Nanobody variants against a reactive intermediate/imine deaminase

Our target is a reactive intermediate/imine deaminase from Alphaproteobacteria. The site has two parts: loops that present a leucine among polar and charged neighbours, and a helical surface carrying both acidic and basic side chains.

Here is the target sequence: MSNSNVITTDRAPAAIGPYSQARVHGGLLFVSGQLPIDPLTGKISSDDPAEQVKQCLTNIQAIAEAAGTSMAHCLKTTVLVTDLSRFADINAAYGQMFTAPYPARATYQVGALPLNAQIEVEAVIAII

And here is the starting binder, a 118-residue nanobody: QVQLVESGGGLVQAGGSLRLSCAASGFTSSLYITAWFRRAPGKEREFVAAIYWKNGKTFYTDSVKGRFTISRDHAKNTVSLQMNSLRPEDTAVYYCATRLGYRARIYWGQGTRVTVSA

Backbone model:
């Protein structure tokens, strides 16, 4: 019998497959990769990757708050993009969603993302 | 503090119309998206319609397309849902919800009851 710390919130897109929105262990919150889906509409509302990264990070923020923590405690992000030539715009938008100290980060280009998203972001966040 | 107040619910005969209103107040940043949800007896809350404040883009659940129209009024910070050709299955408590800017918090109203009699 699993006695897992599974985090669920309707303020972020529902898990629609064999994954959780996030899991908790050892004081850490492991957040599934967030697509730029608006949780109110269930759709991607913009084709601008700068707007998409903001929505991904807003979804992570909702999950962090449901777990009793915040984006201020984010330790690591991984930013998946489909078009790295848009990095400057993506990075500027990303920066608006954090204050120093910033999380550690990896950013890299992938061949495709679900729902033809241009951005996906996953995170590891401390629970204080 | 952010407040959402729904109004316009009531009892109506099938085929009739109602106009719901959601007035938002108590915020310091701009409204981003406002949506209507509904909860029928014994069912989970479901999405009905939404509007983005900046560009006016709208979304509707399939069962209400062509019958319901969502609109916004920037001057009053109000979103309306015009419900035409009502059916008994539209009977529910209707809630509005909103987000401000790119903030994760969703603010909910208390709901307004709509009853559609056969």
């Amino acid at each position: 019998m699993s006695n897992s710390n599974v985090i669920t919130t309707d303020r972020a897109p529902a898990a629609i497959g064999p994954y959780s929105q996030a899991r908790v262990h050892g004081g850490l919150l492991f957040v599934s990769g967030q697509l730029p889906i608006d949780p109110l509409t269930g759709k991607i509302s913009s084709d601008d990757p700068a707007e998409q990264v903001k929505q991904c990070l807003t979804n992570i923020q909702a999950i962090a708050e449901a777990a009793g923590t915040s984006m201020a405690h984010c330790l690591k992000t991984t930013v998946l993009v489909t078009d790295l030539s848009r990095f400057a715009d993506i990075n500027a938008a990303y920066g608006q969603m954090f204050t120093a100290p910033y999380p550690a980060r990896a950013t890299y280009q992938v061949g495709a993302l679900p729902l033809n998203a241009q951005i996906e972001v996953e995170a590891v966040i401390a629970i204080i | 503090q952010v407040q959402l107040v729904e109004s316009g619910g009531g009892l109506v005969q099938a085929g009739g119309s109602l106009r719901l209103s959601c007035a938002a107040s108590g915020f310091t940043s701009s409204l981003y998206i406002t949506a209507w949800f509904r909860r029928a007896p014994g069912k989970e809350r479901e999405f009905v319609a939404a509007i983005y404040w900046k560009n006016g883009k709208t979304f509707y659940t399939d069962s209400v397309k062509g019958r319901f129209t969502i609109s916004r009024d920037h001057a009053k910070n109000t979103v309306s849902l015009q419900m035409n050709s009502l059916r008994p299955e539209d009977t529910a408590v209707y809630y509005c919800a909103t987000r401000l800017g790119y903030r994760a918090r969703i603010y909910w109203g208390q709901g307004t009851r709509v009853t559609v009699s056969a």

Every structure and binding effect I describe is a computed prediction, with no measurement behind it. Residues are numbered sequentially along each chain, without an antibody numbering scheme.

In the starting model, the binder's Ile33, Phe37 and Ile106 gather around target Leu40, its Tyr52 and Arg99 meet target Asp38, and part of CDR3 lies along the helical surface. We'll walk through a ranked series of variants, each made from the best design so far and compared with it.

1. We begin with Y52F, which is predicted to perform far worse against the target than the starting design. Tyr52, in the binder's CDR2, hydrogen-bonds to target Asp38 and rests against Thr41 and Ser45. With phenylalanine there, the model finds no reliable placement for the binder. Only the hydroxyl has gone, so we can infer that its bond to Asp38 matters a great deal. Tyr52 stays.

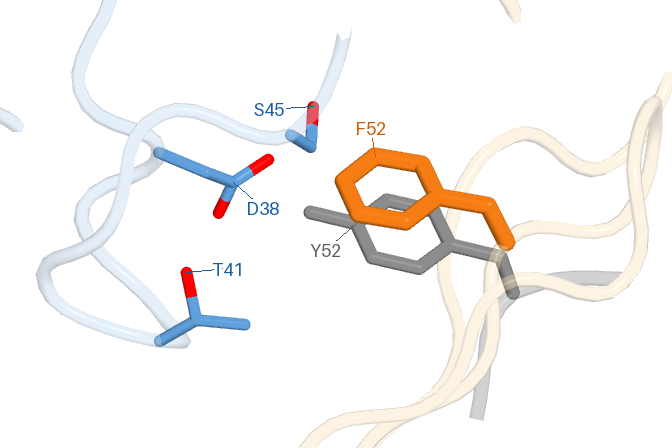
Y52F beside target Asp38, Thr41 and Ser45, with the old side chain gray, the new one orange and target residues blue, as in all the close-ups. Only one of the repeated predictions is pictured each time, with dashes for its possible hydrogen bonds; the text counts only contacts that most of the models share.

2. Applied to this binder, I106L is predicted to be highly detrimental to binding. Ile106 in CDR3 nestles against target Arg11 and Leu40, whereas the leucine variant has no well-defined binding position. The two side chains are equal in size and both hydrophobic, so the likely issue is shape: isoleucine branches closer to the backbone. We keep Ile106.

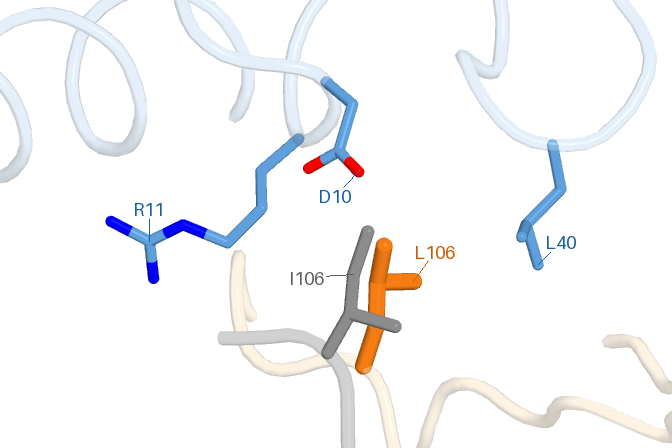
I106L with target Asp10, Arg11 and Leu40.

3. Next is F59E, and its computed consequence for complex formation is a gain. Phe59 in CDR2 lies against target Thr41 and Lys43. Glutamate keeps the threonine contact and forms a salt bridge with the lysine, which suggests that an opposite charge suits this spot better than an aromatic ring. This becomes the best design so far.

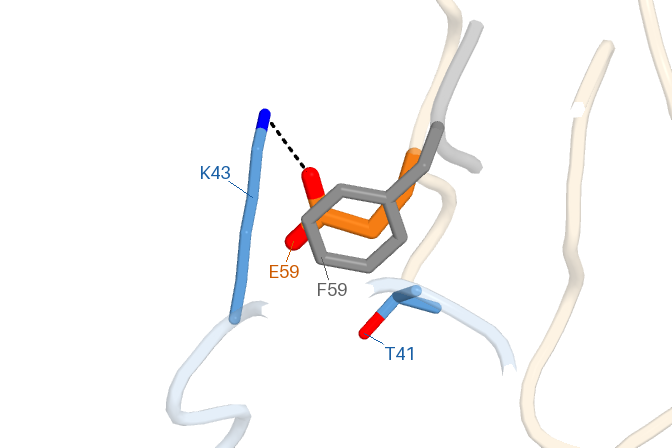
F59E with target Thr41 and Lys43.

4. If K57E is engineered into the binder, the target is expected to find it a much looser partner. Lys57 in CDR2 hydrogen-bonds to the backbone of target Ser45, a residue that glutamate only grazes. Lysine can donate a hydrogen bond to a backbone carbonyl and a carboxylate cannot, which plausibly contributes to the loss. Lys57 stays.

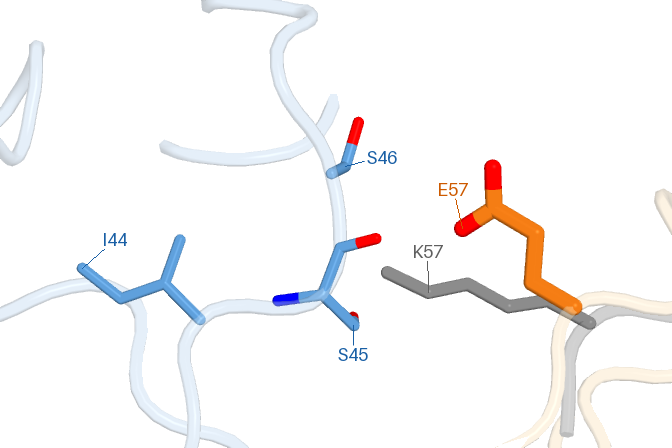
K57E with target Ile44, Ser45 and Ser46.

5. If we make R103Y+A104I, the binder is predicted to bind far worse. In CDR3, Arg103 only brushes target Thr58, while Ala104 sits against Gln61 and Ala62. The double variant cannot be placed with any certainty. Isoleucine may be too bulky where alanine meets the helix, but the mutations come together, so we can't assign the blame. Neither is kept.

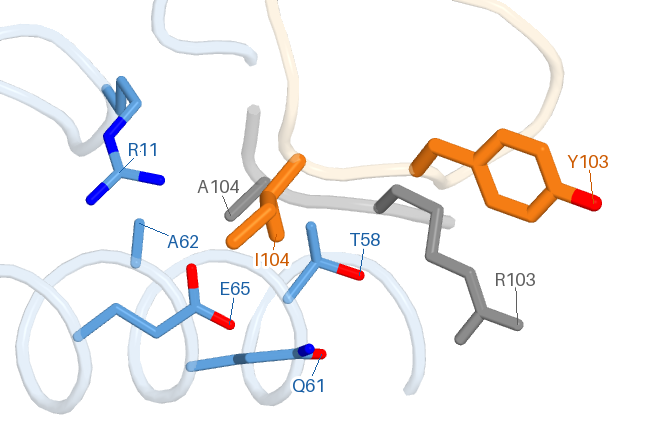
R103Y+A104I with target Arg11, Thr58, Gln61, Ala62 and Glu65.

6. The R99L variant is modelled as performing far worse than the best design so far. Arg99 in CDR3 makes a salt bridge with target Asp38 and a hydrogen bond to Gln55. Leucine can supply neither, and no dependable complex emerges. A hydrophobic side chain seems a poor substitute at this polar spot, and Arg99 remains.

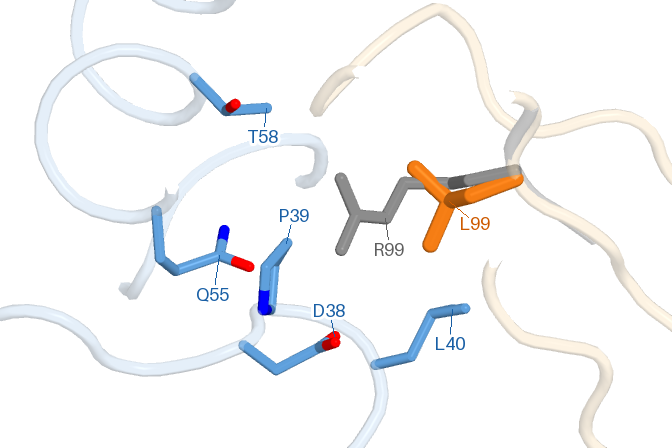
R99L, laid onto the earlier design's pose, with target Asp38, Pro39, Leu40, Gln55 and Thr58.

7. Applied together, K57L+Y102H is predicted to be detrimental to binding. Leu57 gives up the hydrogen bond to target Ser45 and hardly reaches it. In CDR3, His102 preserves tyrosine's contact with target Lys54 and the backbone hydrogen bond to Thr58, but loses the hydrogen bond to Glu51 and the contact with Gln55. Either mutation could account for the decline, and both are set aside.

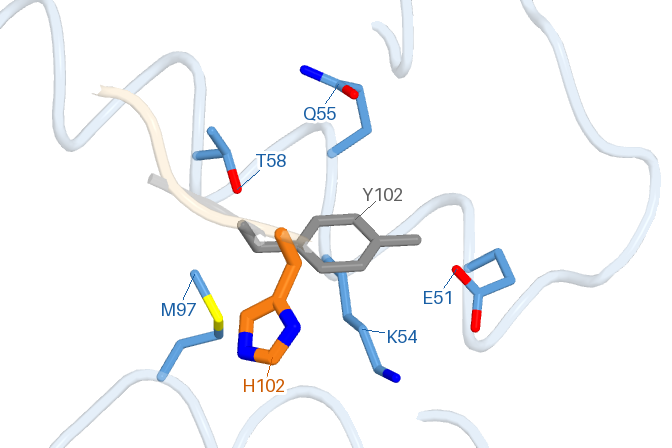
Y102H with target Glu51, Lys54, Gln55, Thr58 and Met97.

8. For R99E, the computed effect on complex formation is a large loss. The binder gives up the arginine that engages target Asp38 and Gln55, and its position becomes uncertain. Glutamate would face Asp38 with a like charge. Since neutral leucine also fares badly, though, losing arginine's interactions may be explanation enough. We keep Arg99.

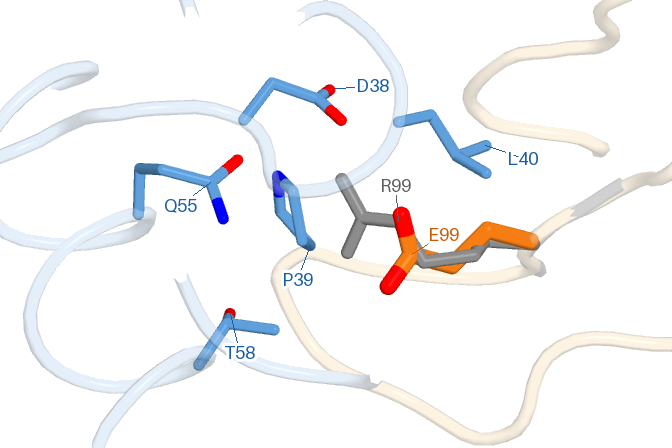
R99E, laid onto the earlier design's pose, with target Asp38, Pro39, Leu40, Gln55 and Thr58.

9. With R99Y+Y102N built in, the binder is expected to be a far looser partner. This removes both the arginine that pairs with target Asp38 and the tyrosine that bonds to target Glu51, and there is no trustworthy arrangement from which to read new contacts. Earlier rounds make position 99 a suspect, but this round cannot separate the two. Neither goes forward.

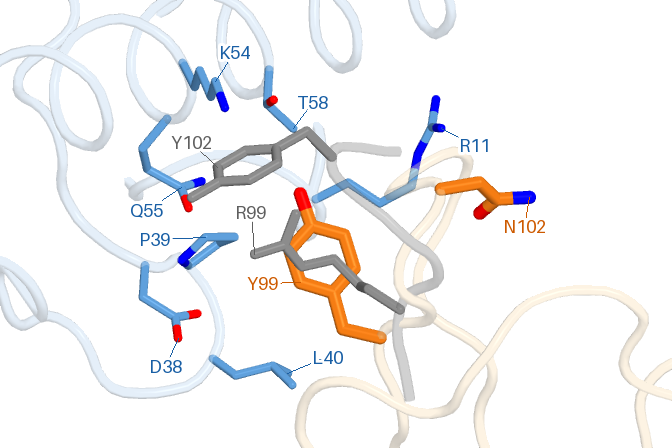
R99Y+Y102N with target Arg11, Asp38, Pro39, Leu40, Lys54, Gln55 and Thr58.

10. Make Y32F, and the binder is predicted to bind better. Tyr32 in CDR1 has only glancing contact with target Asp38, Ser45 and Gln55, and phenylalanine still skims Asp38 and Gln55. Elsewhere, the binder's Tyr102 gains a packing contact with target Glu51. Shedding a hydroxyl with no steady target partner may help, but the local contacts don't really explain the gain. Phe32 joins Glu59 in the best design so far.

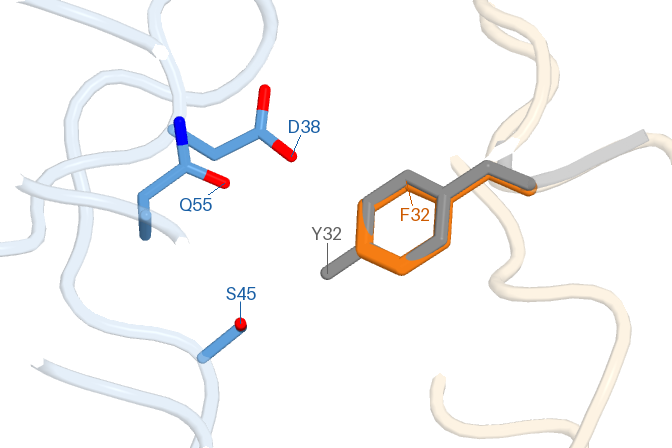
Y32F with target Asp38, Ser45 and Gln55.

11. Now take Y102N alone: it is predicted to perform worse than the best design so far. The binder's Tyr102 hydrogen-bonds to target Glu51 and lies across Glu51, Lys54 and Gln55. The shorter asparagine makes only faint contact with Lys54, Thr58, Gln61, Gln96 and Met97, so the loop probably loses some of its hold on the helical surface. This variant is not kept.

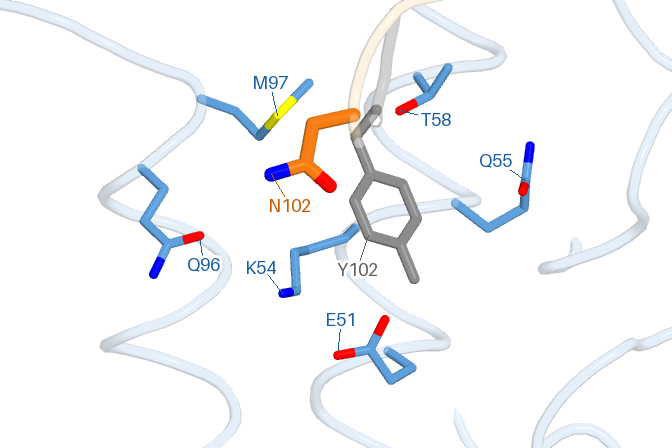
Y102N with target Glu51, Lys54, Gln55, Thr58, Gln96 and Met97.

12. Applied to this binder, G101R+Y102N is predicted to be beneficial for binding. Gly101 in CDR3 has no lasting target contact, but arginine forms a salt bridge with target Glu51, despite the like charge of Lys54 nearby. Asn102 gives up tyrosine's contacts and settles against target Met97. Because Y102N alone is unfavourable, we can credit Arg101, which appears to take over the job of engaging Glu51. Both mutations go forward.

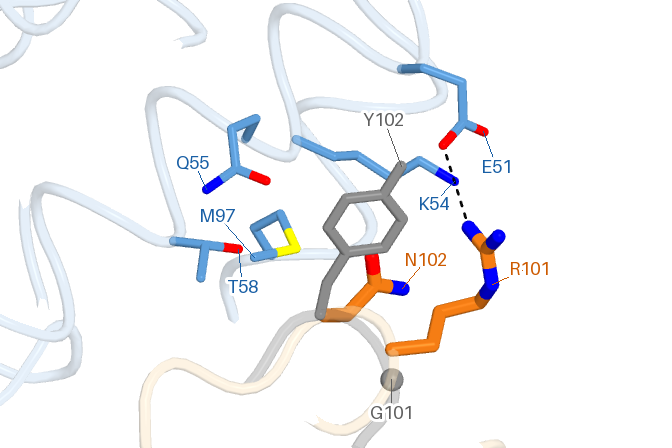
G101R+Y102N with target Glu51, Lys54, Gln55, Thr58 and Met97.

13. We turn to E59F, whose modelled consequence for complex formation is a loss. Restoring phenylalanine to CDR2 maintains contact with target Thr41 and Lys43 but removes the salt bridge. That agrees with round 3, now in a different background, and supports the idea that the charge pair is what helps. Glu59 stays.

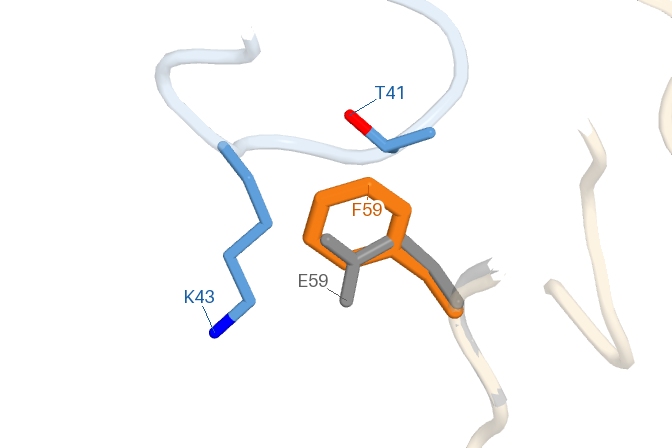
E59F with target Thr41 and Lys43.

14. If Y52H+A104I is introduced, the target is expected to find the binder a much looser partner. Beforehand, Tyr52 hydrogen-bonds to target Asp38 and leans on Asp38 and Ser45, while Ala104 meets target Gln61 and Ala62. Afterwards, the model cannot settle on a complex. Histidine may fall short of the aspartate, or isoleucine may crowd the helix, but neither is tested alone. Both are dropped.

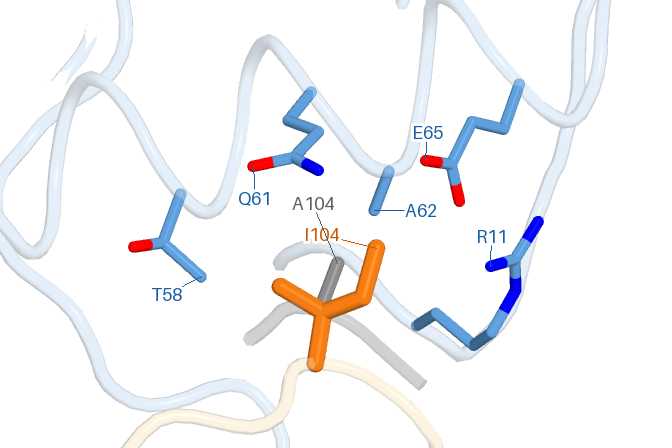
A104I with target Arg11, Thr58, Gln61, Ala62 and Glu65.

15. If R101D is made, the binder is predicted to bind worse. The salt bridge to target Glu51 disappears, and aspartate finds no steady partner. You might expect an acid to pair with target Lys54, but the model shows no such pairing, perhaps because aspartate is short and Glu51 repels it. Arg101 is retained.

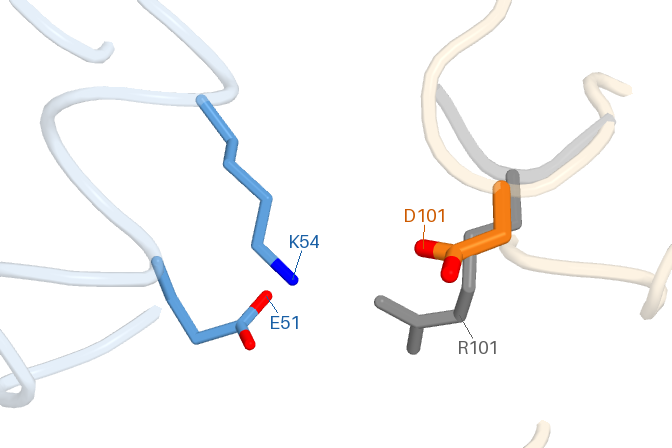
R101D with target Glu51 and Lys54.

16. Against the target, the N102K variant is computed to perform far worse than the best design so far. The binder trades asparagine's contact with target Met97 for a hydrogen bond to Gln96. That swap hardly explains so large a drop. One possibility is that another positive charge is unwelcome near the binder's Arg101 and the target's Lys54. We keep Asn102.

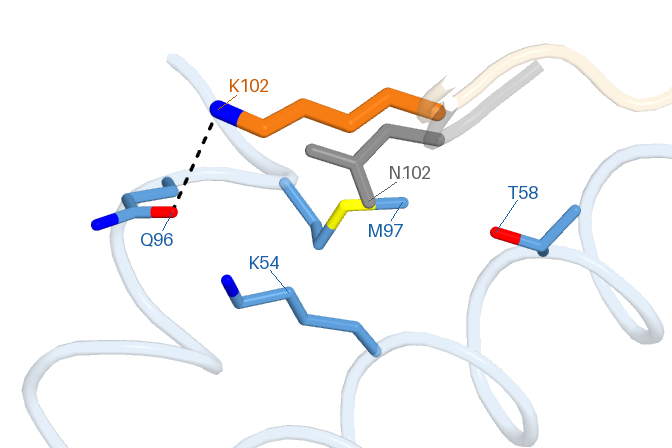
N102K with target Lys54, Thr58, Gln96 and Met97.

17. The mutation A35R is predicted to be strongly detrimental to binding. Ala35, at the end of CDR1, makes no consistent target contact, yet with arginine the binder has no convincing placement. Lost contacts can't explain that. A long, charged side chain may disturb the neighbouring binder residues Ile33 and Phe37, which receive target Leu40. Ala35 stays.

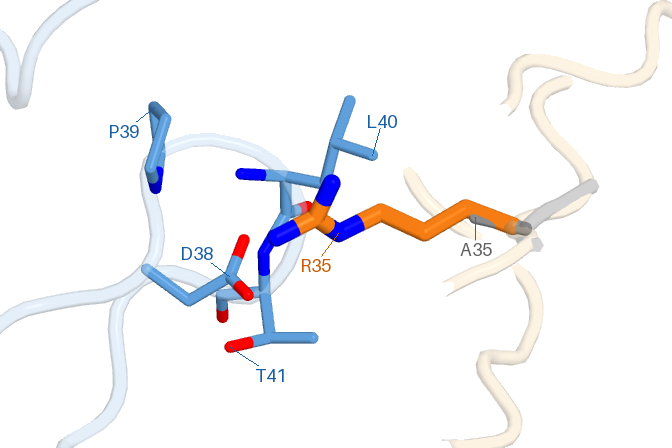
A35R, laid onto the earlier design's pose, with target Asp38, Pro39, Leu40 and Thr41.

18. For F32H+E59F, the predicted effect on complex formation is a loss. His32, like the phenylalanine it replaces, only skirts target Asp38 and Gln55, and a faint contact with Ser45 goes. Phe59 lies against target Thr41, Lys43 and Ser45 but has no salt bridge. E59F is already unfavourable alone, so we can't tell what histidine contributes. Neither is kept.

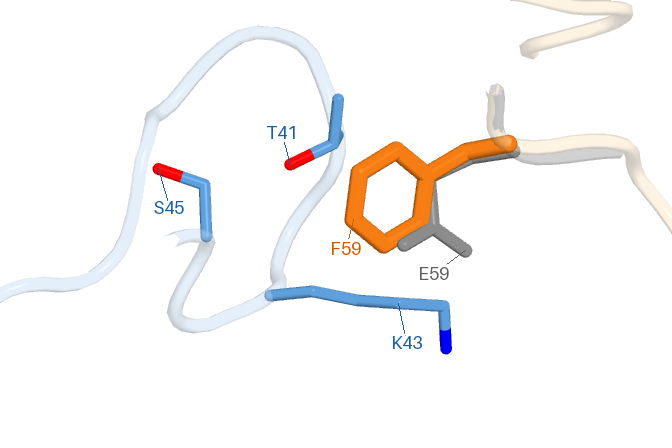
E59F with target Thr41, Lys43 and Ser45.

The best design overall, then, is the one from round 12, carrying Y32F+F59E+G101R+Y102N. It is predicted to bind far better than the start, and its modelled interface is well defined.

Here is its sequence: QVQLVESGGGLVQAGGSLRLSCAASGFTSSLFITAWFRRAPGKEREFVAAIYWKNGKTEYTDSVKGRFTISRDHAKNTVSLQMNSLRPEDTAVYYCATRLRNRARIYWGQGTRVTVSA

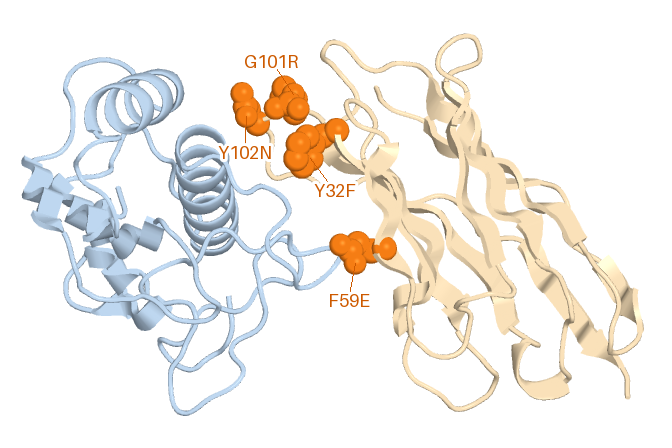
The whole final complex, with the target pale blue, the binder pale orange and the side chains that differ from the start as orange spheres.

So what does this target want from a binder? Around target Leu40, the predictions favor a hydrophobic surface, supplied here by the binder's Ile33, Phe37, Phe47 and Ile106. At target Asp38, they favor a tyrosine hydroxyl from position 52 and an arginine from position 99, which also reaches target Gln55. Beyond that core, they favor matched polar partners: Glu59 for target Lys43, Lys57 for the backbone of target Ser45, and Arg101 for target Glu51. Phenylalanine is preferred to tyrosine at binder position 32, for unclear reasons. Asn102 is acceptable alongside Arg101, though we haven't seen whether it beats tyrosine in that company.

As for what to avoid in the binder, the predictions argue against replacing Arg99, removing the hydroxyl of Tyr52, or exchanging Ile106 even for leucine. They disfavor glutamate at 57, aspartate at 101 and lysine at 102. And they favor leaving the small alanines at 35 and 104 in place, with the caution that only arginine is tried at 35, and the evidence at 104 comes entirely from paired mutations.